# Designing an antibody Fv against a bacterial YjbQ family protein

The target is a YjbQ family protein from bacteria: MTILESFNVKTRAKDEWVAVTREVESIVSRSGVREGICVVFVPHTTAAVTINENADPDVPRDVLFALDSISPDRREFRHGEGNSAAHTKTALVGPSLTVIVTGGRLLLGTWQGIWFNEYDGPRTRHVHVRVLGE

The starting Fv, with heavy chain (HC) and light chain (LC) each numbered sequentially, is: VH: EVQLVESGGGLVKPGGSLKLSCAASGFPKKNFAMSWVRQTPEKRLEWVAMIIIGGGMEYYPDSVKGRFTISRDNAKNTLYLQMSSLRSEDTAMYYCARVRKKKGFDYWGQGTLVTVSA VL: DIQMTQSPASQSASLGESVTITCLASQTIFNDLAWYQQKPGKSPQLLIYAAKKLVDGVPSRFSGSGSGTKFSFKISSLQAEDFVSYYCQQKAYQPLTFGGGTKLEIK

In silico complex, binder last:
């Protein structure tokens, strides 16, 4: 069996992580899938999705700081919109996750959360979730 | 000194509701997770709720999901457990506990007793 | 859900003996297992985390071992105060689950 649902994320800053674990878990729960996989896909070129710590808010802050050191704005960039640093961060992180579904829930470690990554906000962004049953 | 003090337990009829409180103080470091754990008359320990602060997530086992709600008032440094649709099998001593990512449940309150009986 | 099978449910022993309590996880929890002691009328106290690391102030006669799915908790040279209840807990995955407990009784 297969379920496709989507939701929006309204971001408020240029660089921002928004916790979306609750939204994804709600979709898995409504799907009725007990065993399978869940794909989380971000259909944007300057936003991404990742799994990282769900507890200390300094972790997202420190990761965003580190990504700015890795991918700053550079004078050599030629892209007309001037946001190649955001495109680079998206390429480094990736636009999708695959998460195991077992016992009707996401198989996440206790301290793992699903984070929507904004790199060129503020914007309203979209997330697609596909749940595939065995 | 770390202190966790539960209150709000008591006798309630099946189908009833009760709200537990846990006053927390004295933590030497930032606290990112708190939990409720109950102990049944048969002495089984059952995790019943956890709140993880950084991601804004609340977690429950299937046995209480939809009936119990964990919440926190940061201004009062107080953890709550709202219980509804109570059943006789919910009879237990309810503890609040601090959850440390690396160590687990390192501080526990003394508990508050909930009895669900007709 | 990860089931924790703790054995034995009860154990009799004499002062100065050693005892071993076992917890089996239904799937790997790596080393993310804790051991708790509970004295009568009191709340549980954390003794061991990460399968084998002692909390500061816990006597060295307590030890833990194992990884993956099989874990052991040992008390060497039993003292009178050790004849209480013990619980394991996995915290690798939600829901967090406890073993059924072991009541240690003096012969």
């Amino acid at each position: 069996m297969t379920i496709l649902e989507s939701f929006n994320v309204k971001t408020r800053a240029k660089d921002e992580w928004v916790a979306v674990t609750r939204e994804v878990e709600s979709i898995v729960s409504r799907s009725g899938v007990r065993e399978g996989i869940c794909v989380v896909f971000v259909p944007h070129t300057t936003a991404a999705v990742t799994i990282n710590e769900n507890a200390d808010p300094d972790v997202p802050r420190d990761v965003l700081f580190a990504l700015d050191s890795i991918s700053p704005d550079r004078r050599e960039f030629r892209h007309g919109e001037g946001n190649s640093a955001a495109h680079t961060k998206t390429a480094l992180v990736g636009p999708s996750l695959t998460v195991i579904v077992t016992g009707g829930r996401l198989l996440l470690g206790t301290w793992q959360g699903i984070w929507f990554n904004e790199y060129d906000g503020p914007r309203t962004r979209h997330v697609h979730v596909r749940v595939l049953g065995e | 000194e770390v202190q966790l003090v539960e209150s709000g337990g008591g006798l309630v009829k099946p189908g009833g509701s009760l709200k537990l409180s846990c006053a927390a103080s004295g933590f030497p470091k930032k606290n990112f997770a708190m939990s409720w754990v109950r102990q049944t008359p048969e002495k089984r320990l059952e995790w019943v709720a956890m709140i993880i602060i950084g991601g804004g997530m609340e977690y429950y086992p299937d046995s209480v999901k939809g009936r119990f709600t964990i919440s926190r008032d940061n201004a009062k440094n107080t953890l709550y457990l709202q219980m509804s649709s109570l059943r006789s099998e919910d009879t237990a001593m309810y503890y609040c506990a601090r959850v440390r990512k690396k160590k687990g449940f390192d501080y526990w309150g003394q508990g508050t007793l909930v009895t669900v009986s007709a | 859900d990860i089931q924790m099978t703790q054995s034995p449910a009860s154990q009799s022993a004499s002062l100065g003996e050693s005892v071993t309590i076992t917890c089996l996880a239904s799937q790997t929890i790596f080393n993310d297992l804790a051991w708790y002691q509970q004295k009568p009328g009191k709340s549980p106290q954390l003794l061991i985390y990460a399968a084998k690391k002692l909390v500061d102030g816990v006597p060295s006669r307590f030890s833990g071992s194992g990884s993956g799915t099989k874990f052991s908790f040992k008390i060497s040279s039993l003292q009178a105060e050790d004849f209480v209840s013990y619980y394991c807990q996995q915290k690798a995955y939600q829901p967090l689950t406890f073993g059924g407990g072991t009541k240690l009784e003096i012969k």

All structures and effects on binding described here are computed predictions, not laboratory measurements.

## The HC loops and LC CDR3

The first variant puts tryptophan in place of HC Met57 and leucine in place of HC Lys101, and affinity will probably decrease. Met57 originally lies against target Thr21 and Arg22, while Lys101 contacts target Trp111 and forms a salt bridge with Glu53. Leucine cannot supply that charge, but the variant's position on the target is too uncertain to interpret.

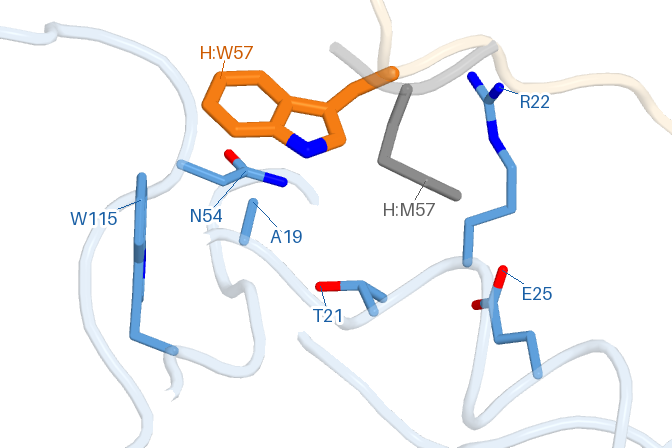
Tryptophan in place of HC Met57 near target Thr21, Arg22 and Glu25, with the old side chain gray, the new one orange and target residues blue. The close-ups each come from a single predicted structure, whose polar contacts are dashed; the description keeps to bonds found in a majority of the models.

Glutamine in place of HC Gly55, with threonine in place of LC Ala92, is expected to raise affinity greatly. Gln55 keeps glycine's backbone hydrogen bond to target Asn54, fits against Ala19, Asn54, Gly113 and Trp115, and hydrogen bonds to Thr21 and the Ile114 backbone. LC Thr92 simply preserves the bonds to target Thr110, while LC Asp1 gains a salt bridge to target Arg105. Glutamine's reach and polar tip offer a plausible explanation, though neither edit is tested alone. Both enter the baseline, the best design so far.

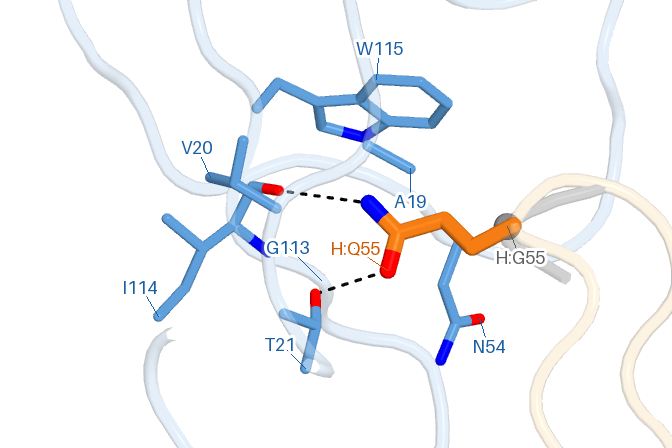
Glutamine in place of HC Gly55, among target Ala19, Thr21, Asn54, Ile114 and Trp115.

With threonine in place of HC Ile53 and alanine in place of HC Gly54, predicted binding goes down. Position 53 only grazes the target either way. Ala54 retains the backbone bonds to target Asn54 and Ala55 and adds packing against Ala55, Pro57 and Trp115. These contacts do not explain the decline, and the baseline stands.

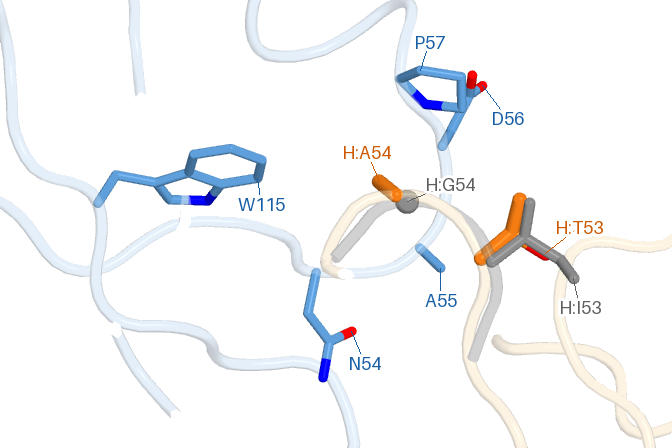
Threonine in place of HC Ile53 and alanine in place of HC Gly54, beside target Asn54, Ala55 and Pro57.

With proline in place of HC Lys101 and histidine in place of LC Lys91, the modelled interface becomes stronger. Pro101 gives up the salt bridge to target Glu53 but stays against Trp111, whose aromatic surface may suit proline's nonpolar ring. LC His91 keeps the backbone bond to target Thr110. The contacts show no clear source for the gain, and both edits join the baseline.

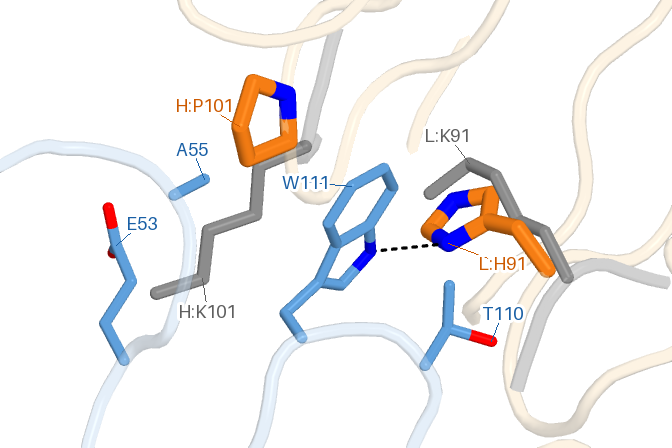
Proline in place of HC Lys101 and histidine in place of LC Lys91, near target Glu53, Thr110 and Trp111.

In this model, serine in place of HC Phe32, threonine in place of HC Ile53 and alanine in place of HC Gly54 appear to improve binding. Ser32 keeps phenylalanine's contacts with target Ala55 and Asp56 but leaves Pro57, which HC Thr53 and Ala54 now reach. Ala54 also meets target Ala55 and Trp115 and adds a backbone bond to Asn54. The same edits at 53 and 54 fared worse earlier, so perhaps removing the bulky ring makes room, although the baseline has also changed in between. All three edits carry forward.

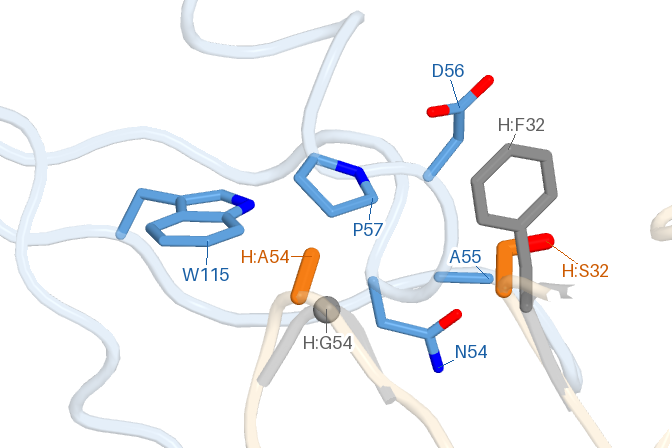
Serine in place of HC Phe32 and alanine in place of HC Gly54, near target Ala55, Asp56 and Pro57.

## The target loops around Ala55 and Thr110

Following aspartate in place of HC Ser32 and glutamate in place of LC Tyr93, predicted affinity falls far below the baseline. Asp32 loses serine's contacts with target Ala55 and Asp56, and HC Ala54 loses its backbone bonds. LC Glu93 still bonds to target Thr110 but lacks tyrosine's packing along Leu107, Leu108 and Gly109, a nonpolar stretch that probably suits a ring better than a charge.

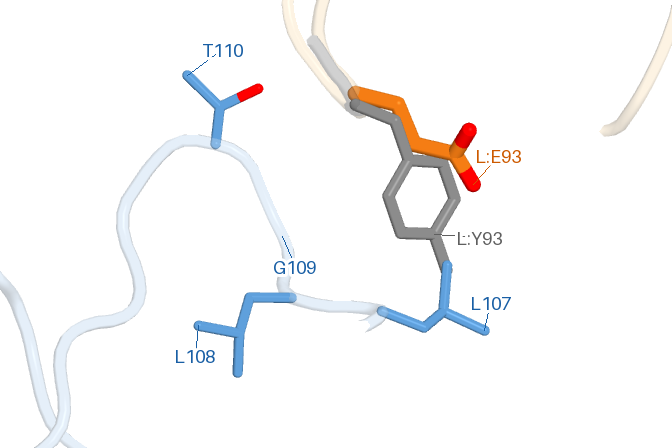
Glutamate in place of LC Tyr93, beside target Leu107 through Thr110.

Given asparagine in place of HC Thr53, alanine in place of HC Met57 and valine in place of LC Leu96, affinity will probably drop sharply. The old side chains rest against target Pro57, Arg22 and Thr110, respectively, and their replacements hardly reach them. Shorter side chains plausibly explain the lost packing at 57 and 96. HC Ile52 also separates from target Trp111.

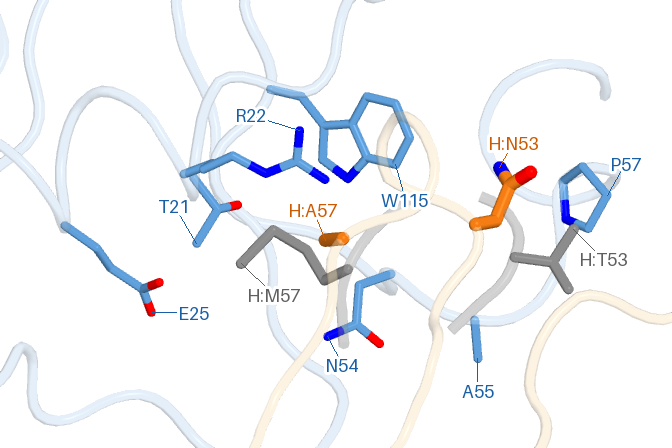
Asparagine in place of HC Thr53 and alanine in place of HC Met57, with target Arg22, Ala55 and Pro57.

Methionine in place of HC Ile52, with threonine in place of LC Gln94, is expected to leave affinity about the same. Met52 retains isoleucine's contacts with target Asn54, Ala55 and Trp111 and adds Thr110. LC Thr94 loses glutamine's hold on that threonine, and HC Glu58 loses its salt bridge to target Arg22. Gains and losses may cancel, and neither edit is kept.

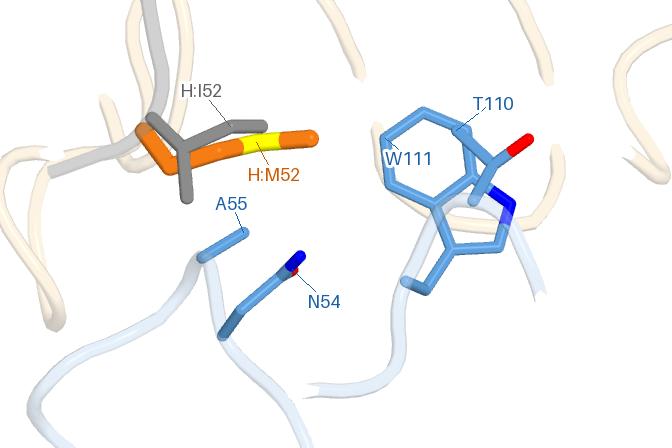
Methionine in place of HC Ile52, among target Asn54, Ala55, Thr110 and Trp111.

With methionine in place of HC Ile52, aspartate in place of HC Gly56 and leucine in place of HC Met57, computed binding goes down. Met52 and Leu57 preserve the old packing, and leucine adds target Thr21. However, HC Asp56 loses glycine's backbone bond to target Arg22, and HC Ser32 loses its contacts. Glycine may permit a loop shape that aspartate disfavors.

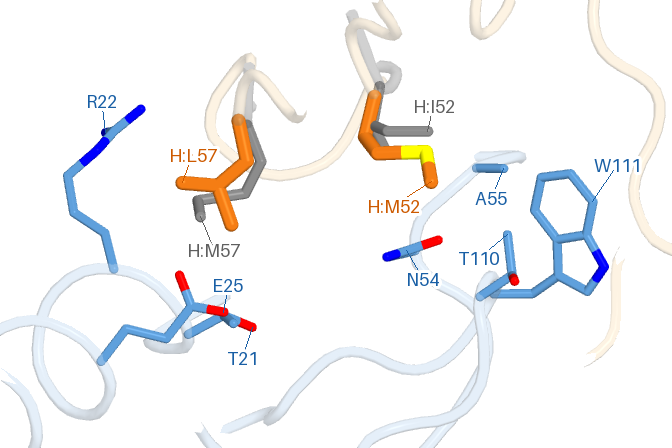
Methionine in place of HC Ile52 and leucine in place of HC Met57, with target Thr21, Arg22 and Trp111.

With alanine in place of HC Ser32 and glutamate in place of LC Tyr93, the predicted interface becomes much weaker. Position 32 again loses target Ala55 and Asp56, and position 93 again loses Leu107 through Gly109. Because alanine is neutral, charge repulsion at 32 cannot explain both Glu93 variants. The missing tyrosine is a likely factor, but both also lack the serine.

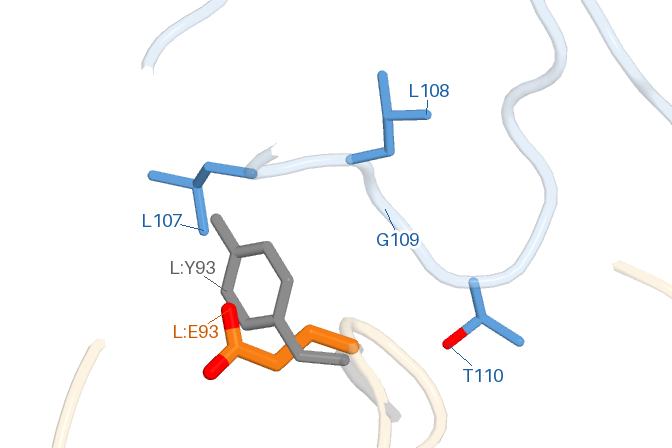
Glutamate in place of LC Tyr93, near target Leu107, Leu108 and Gly109.

## LC position 96 and the surrounding loops

In this model, glycine in place of HC Arg100 and phenylalanine in place of LC Leu96 appear to make binding far worse. Arg100 only brushes target Trp111, and glycine makes no lasting contact. LC Phe96 keeps target Thr110 and adds Trp111, yet HC Ser32, Ile52 and Thr53 each lose packing. A bulkier ring or a more flexible HC CDR3 could be shifting the fit.

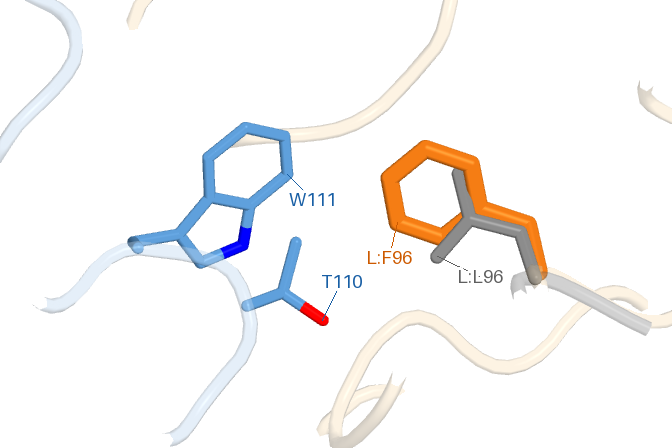
Phenylalanine in place of LC Leu96, beside target Thr110 and Trp111.

Following glycine in place of both HC Ser32 and LC Leu96, computed affinity decreases greatly from the baseline. Gly32 retains only a faint contact with target Ala55, and Gly96 loses Thr110. Removing these side chains probably leaves gaps that a new hydrogen bond from HC Tyr59 to target Glu25 cannot offset.

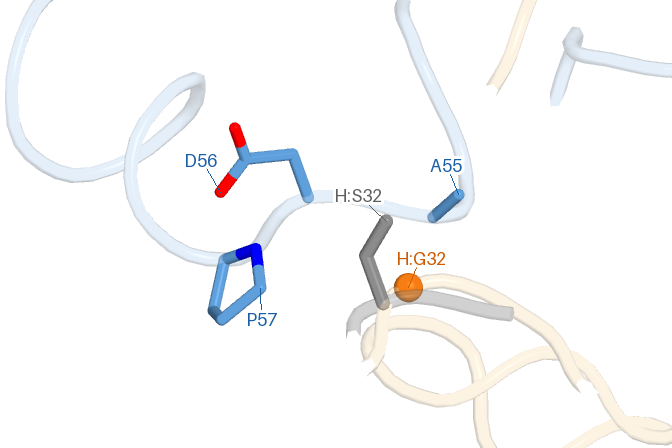
Glycine in place of HC Ser32, near target Ala55, Asp56 and Pro57.

Given aspartate in place of HC Tyr59 and isoleucine in place of LC Leu96, affinity will probably fall steeply. Position 59 trades marginal contact with target Thr21 and Glu25 for marginal contact with Arg105, and LC Ile96 still meets target Thr110. These small local changes explain little, but elsewhere HC Ser32 loses its contacts and HC Ile52 loses target Trp111.

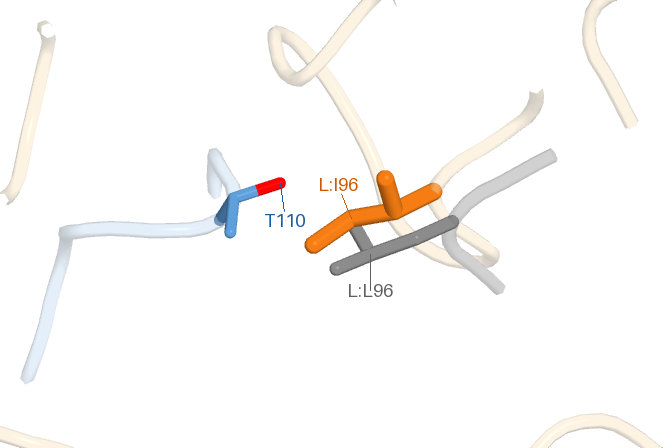
Isoleucine in place of LC Leu96, beside target Thr110.

## HC CDR2 and the target helix

Tyrosine in place of HC Ser32, glutamine in place of HC Met57 and alanine in place of LC Thr92 are expected to lower affinity greatly. Tyr32 and Ala92 keep their predecessors' contacts. Gln57 stays against target Arg22 and adds hydrogen bonds to its backbone and to Glu25. The contacts leave this loss unexplained.

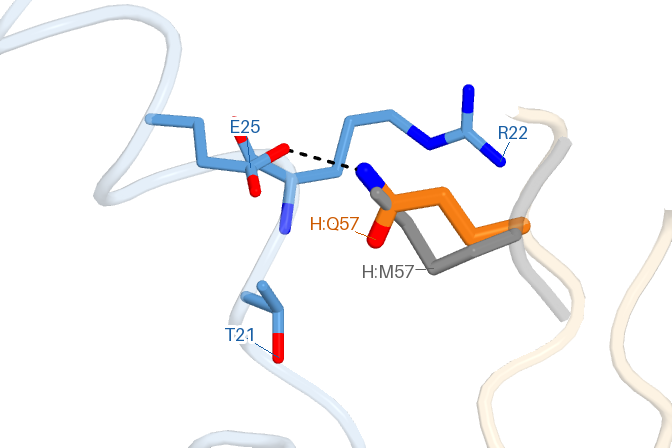
Glutamine in place of HC Met57, near target Thr21, Arg22 and Glu25.

With alanine in place of HC Thr53 and lysine in place of HC Tyr59, predicted binding goes far down. Lys59 turns a glancing contact with target Glu25 into a salt bridge. Meanwhile, HC Ala53 loses target Pro57, and HC Ser32 and Ile52 also lose packing. The new charge pair apparently cannot compensate.

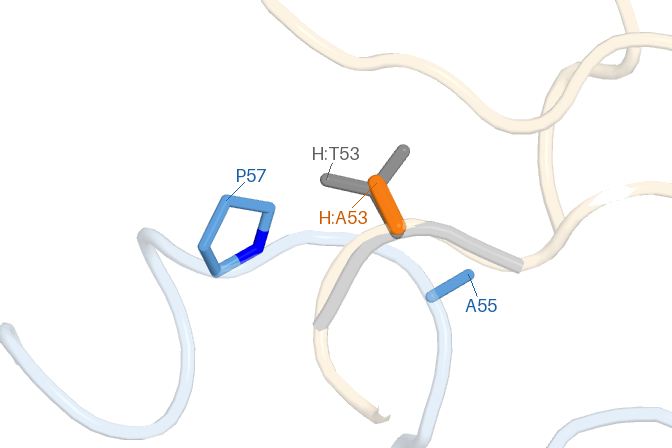
Alanine in place of HC Thr53, beside target Ala55 and Pro57.

With methionine in place of HC Ile52 and serine in place of LC Lys52, the modelled interface becomes neither clearly stronger nor weaker. Methionine again keeps isoleucine's contacts and adds target Thr110, while LC position 52 has no stable contact before or after. HC position 52 seems to accept either hydrophobic side chain, and the baseline is unchanged.

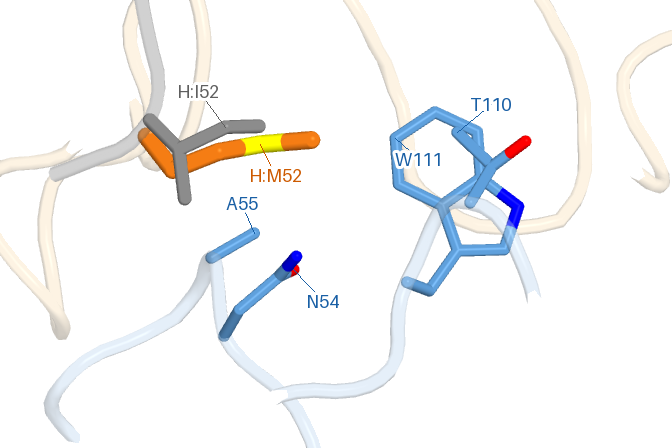
Methionine in place of HC Ile52, with target Asn54, Ala55, Thr110 and Trp111.

## The whole interface

The best design carries HC Ser32, Thr53, Ala54, Gln55 and Pro101 with LC His91 and Thr92. Its interface is confidently modelled, and it is predicted to bind far better than the start.

Its sequence is: VH: EVQLVESGGGLVKPGGSLKLSCAASGFPKKNSAMSWVRQTPEKRLEWVAMIITAQGMEYYPDSVKGRFTISRDNAKNTLYLQMSSLRSEDTAMYYCARVRPKKGFDYWGQGTLVTVSA VL: DIQMTQSPASQSASLGESVTITCLASQTIFNDLAWYQQKPGKSPQLLIYAAKKLVDGVPSRFSGSGSGTKFSFKISSLQAEDFVSYYCQQHTYQPLTFGGGTKLEIK

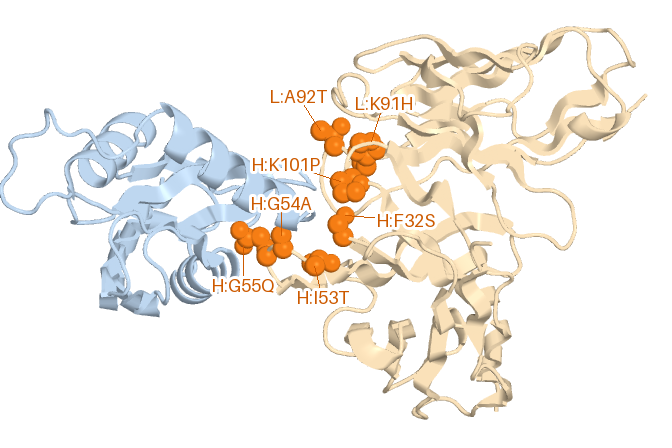
The final complex, with the target pale blue, the binder pale orange and side chains that differ from the start as orange spheres.

The predictions favor an HC CDR2 fitted closely to target Asn54 through Pro57. That means isoleucine or methionine at HC 52, threonine and alanine at 53 and 54 together with serine at 32, and a long, polar glutamine at 55 reaching target Thr21 and Ile114. HC Gly56, Met57 and Glu58 offer target Arg22 a backbone bond, packing and an opposite charge, while HC Asp62 pairs with target Arg105.

Around target Trp111, they favor nonpolar HC Met50, Ile52, Val99 and Pro101, a hydrogen bond from LC His91, and HC Lys102 pairing with target Glu53. LC CDR3 holds target Thr110 through backbone bonds and Leu96, and its aromatic Tyr93 covers target Leu107 through Gly109.

The predictions disfavor variants that put glutamate at LC 93 or replace LC Leu96 or HC Ser32, Thr53, Gly56, Met57 or Tyr59, though each such edit is seen only alongside others. Above all, they argue against giving up close packing to gain a hydrogen bond or salt bridge to target Glu25.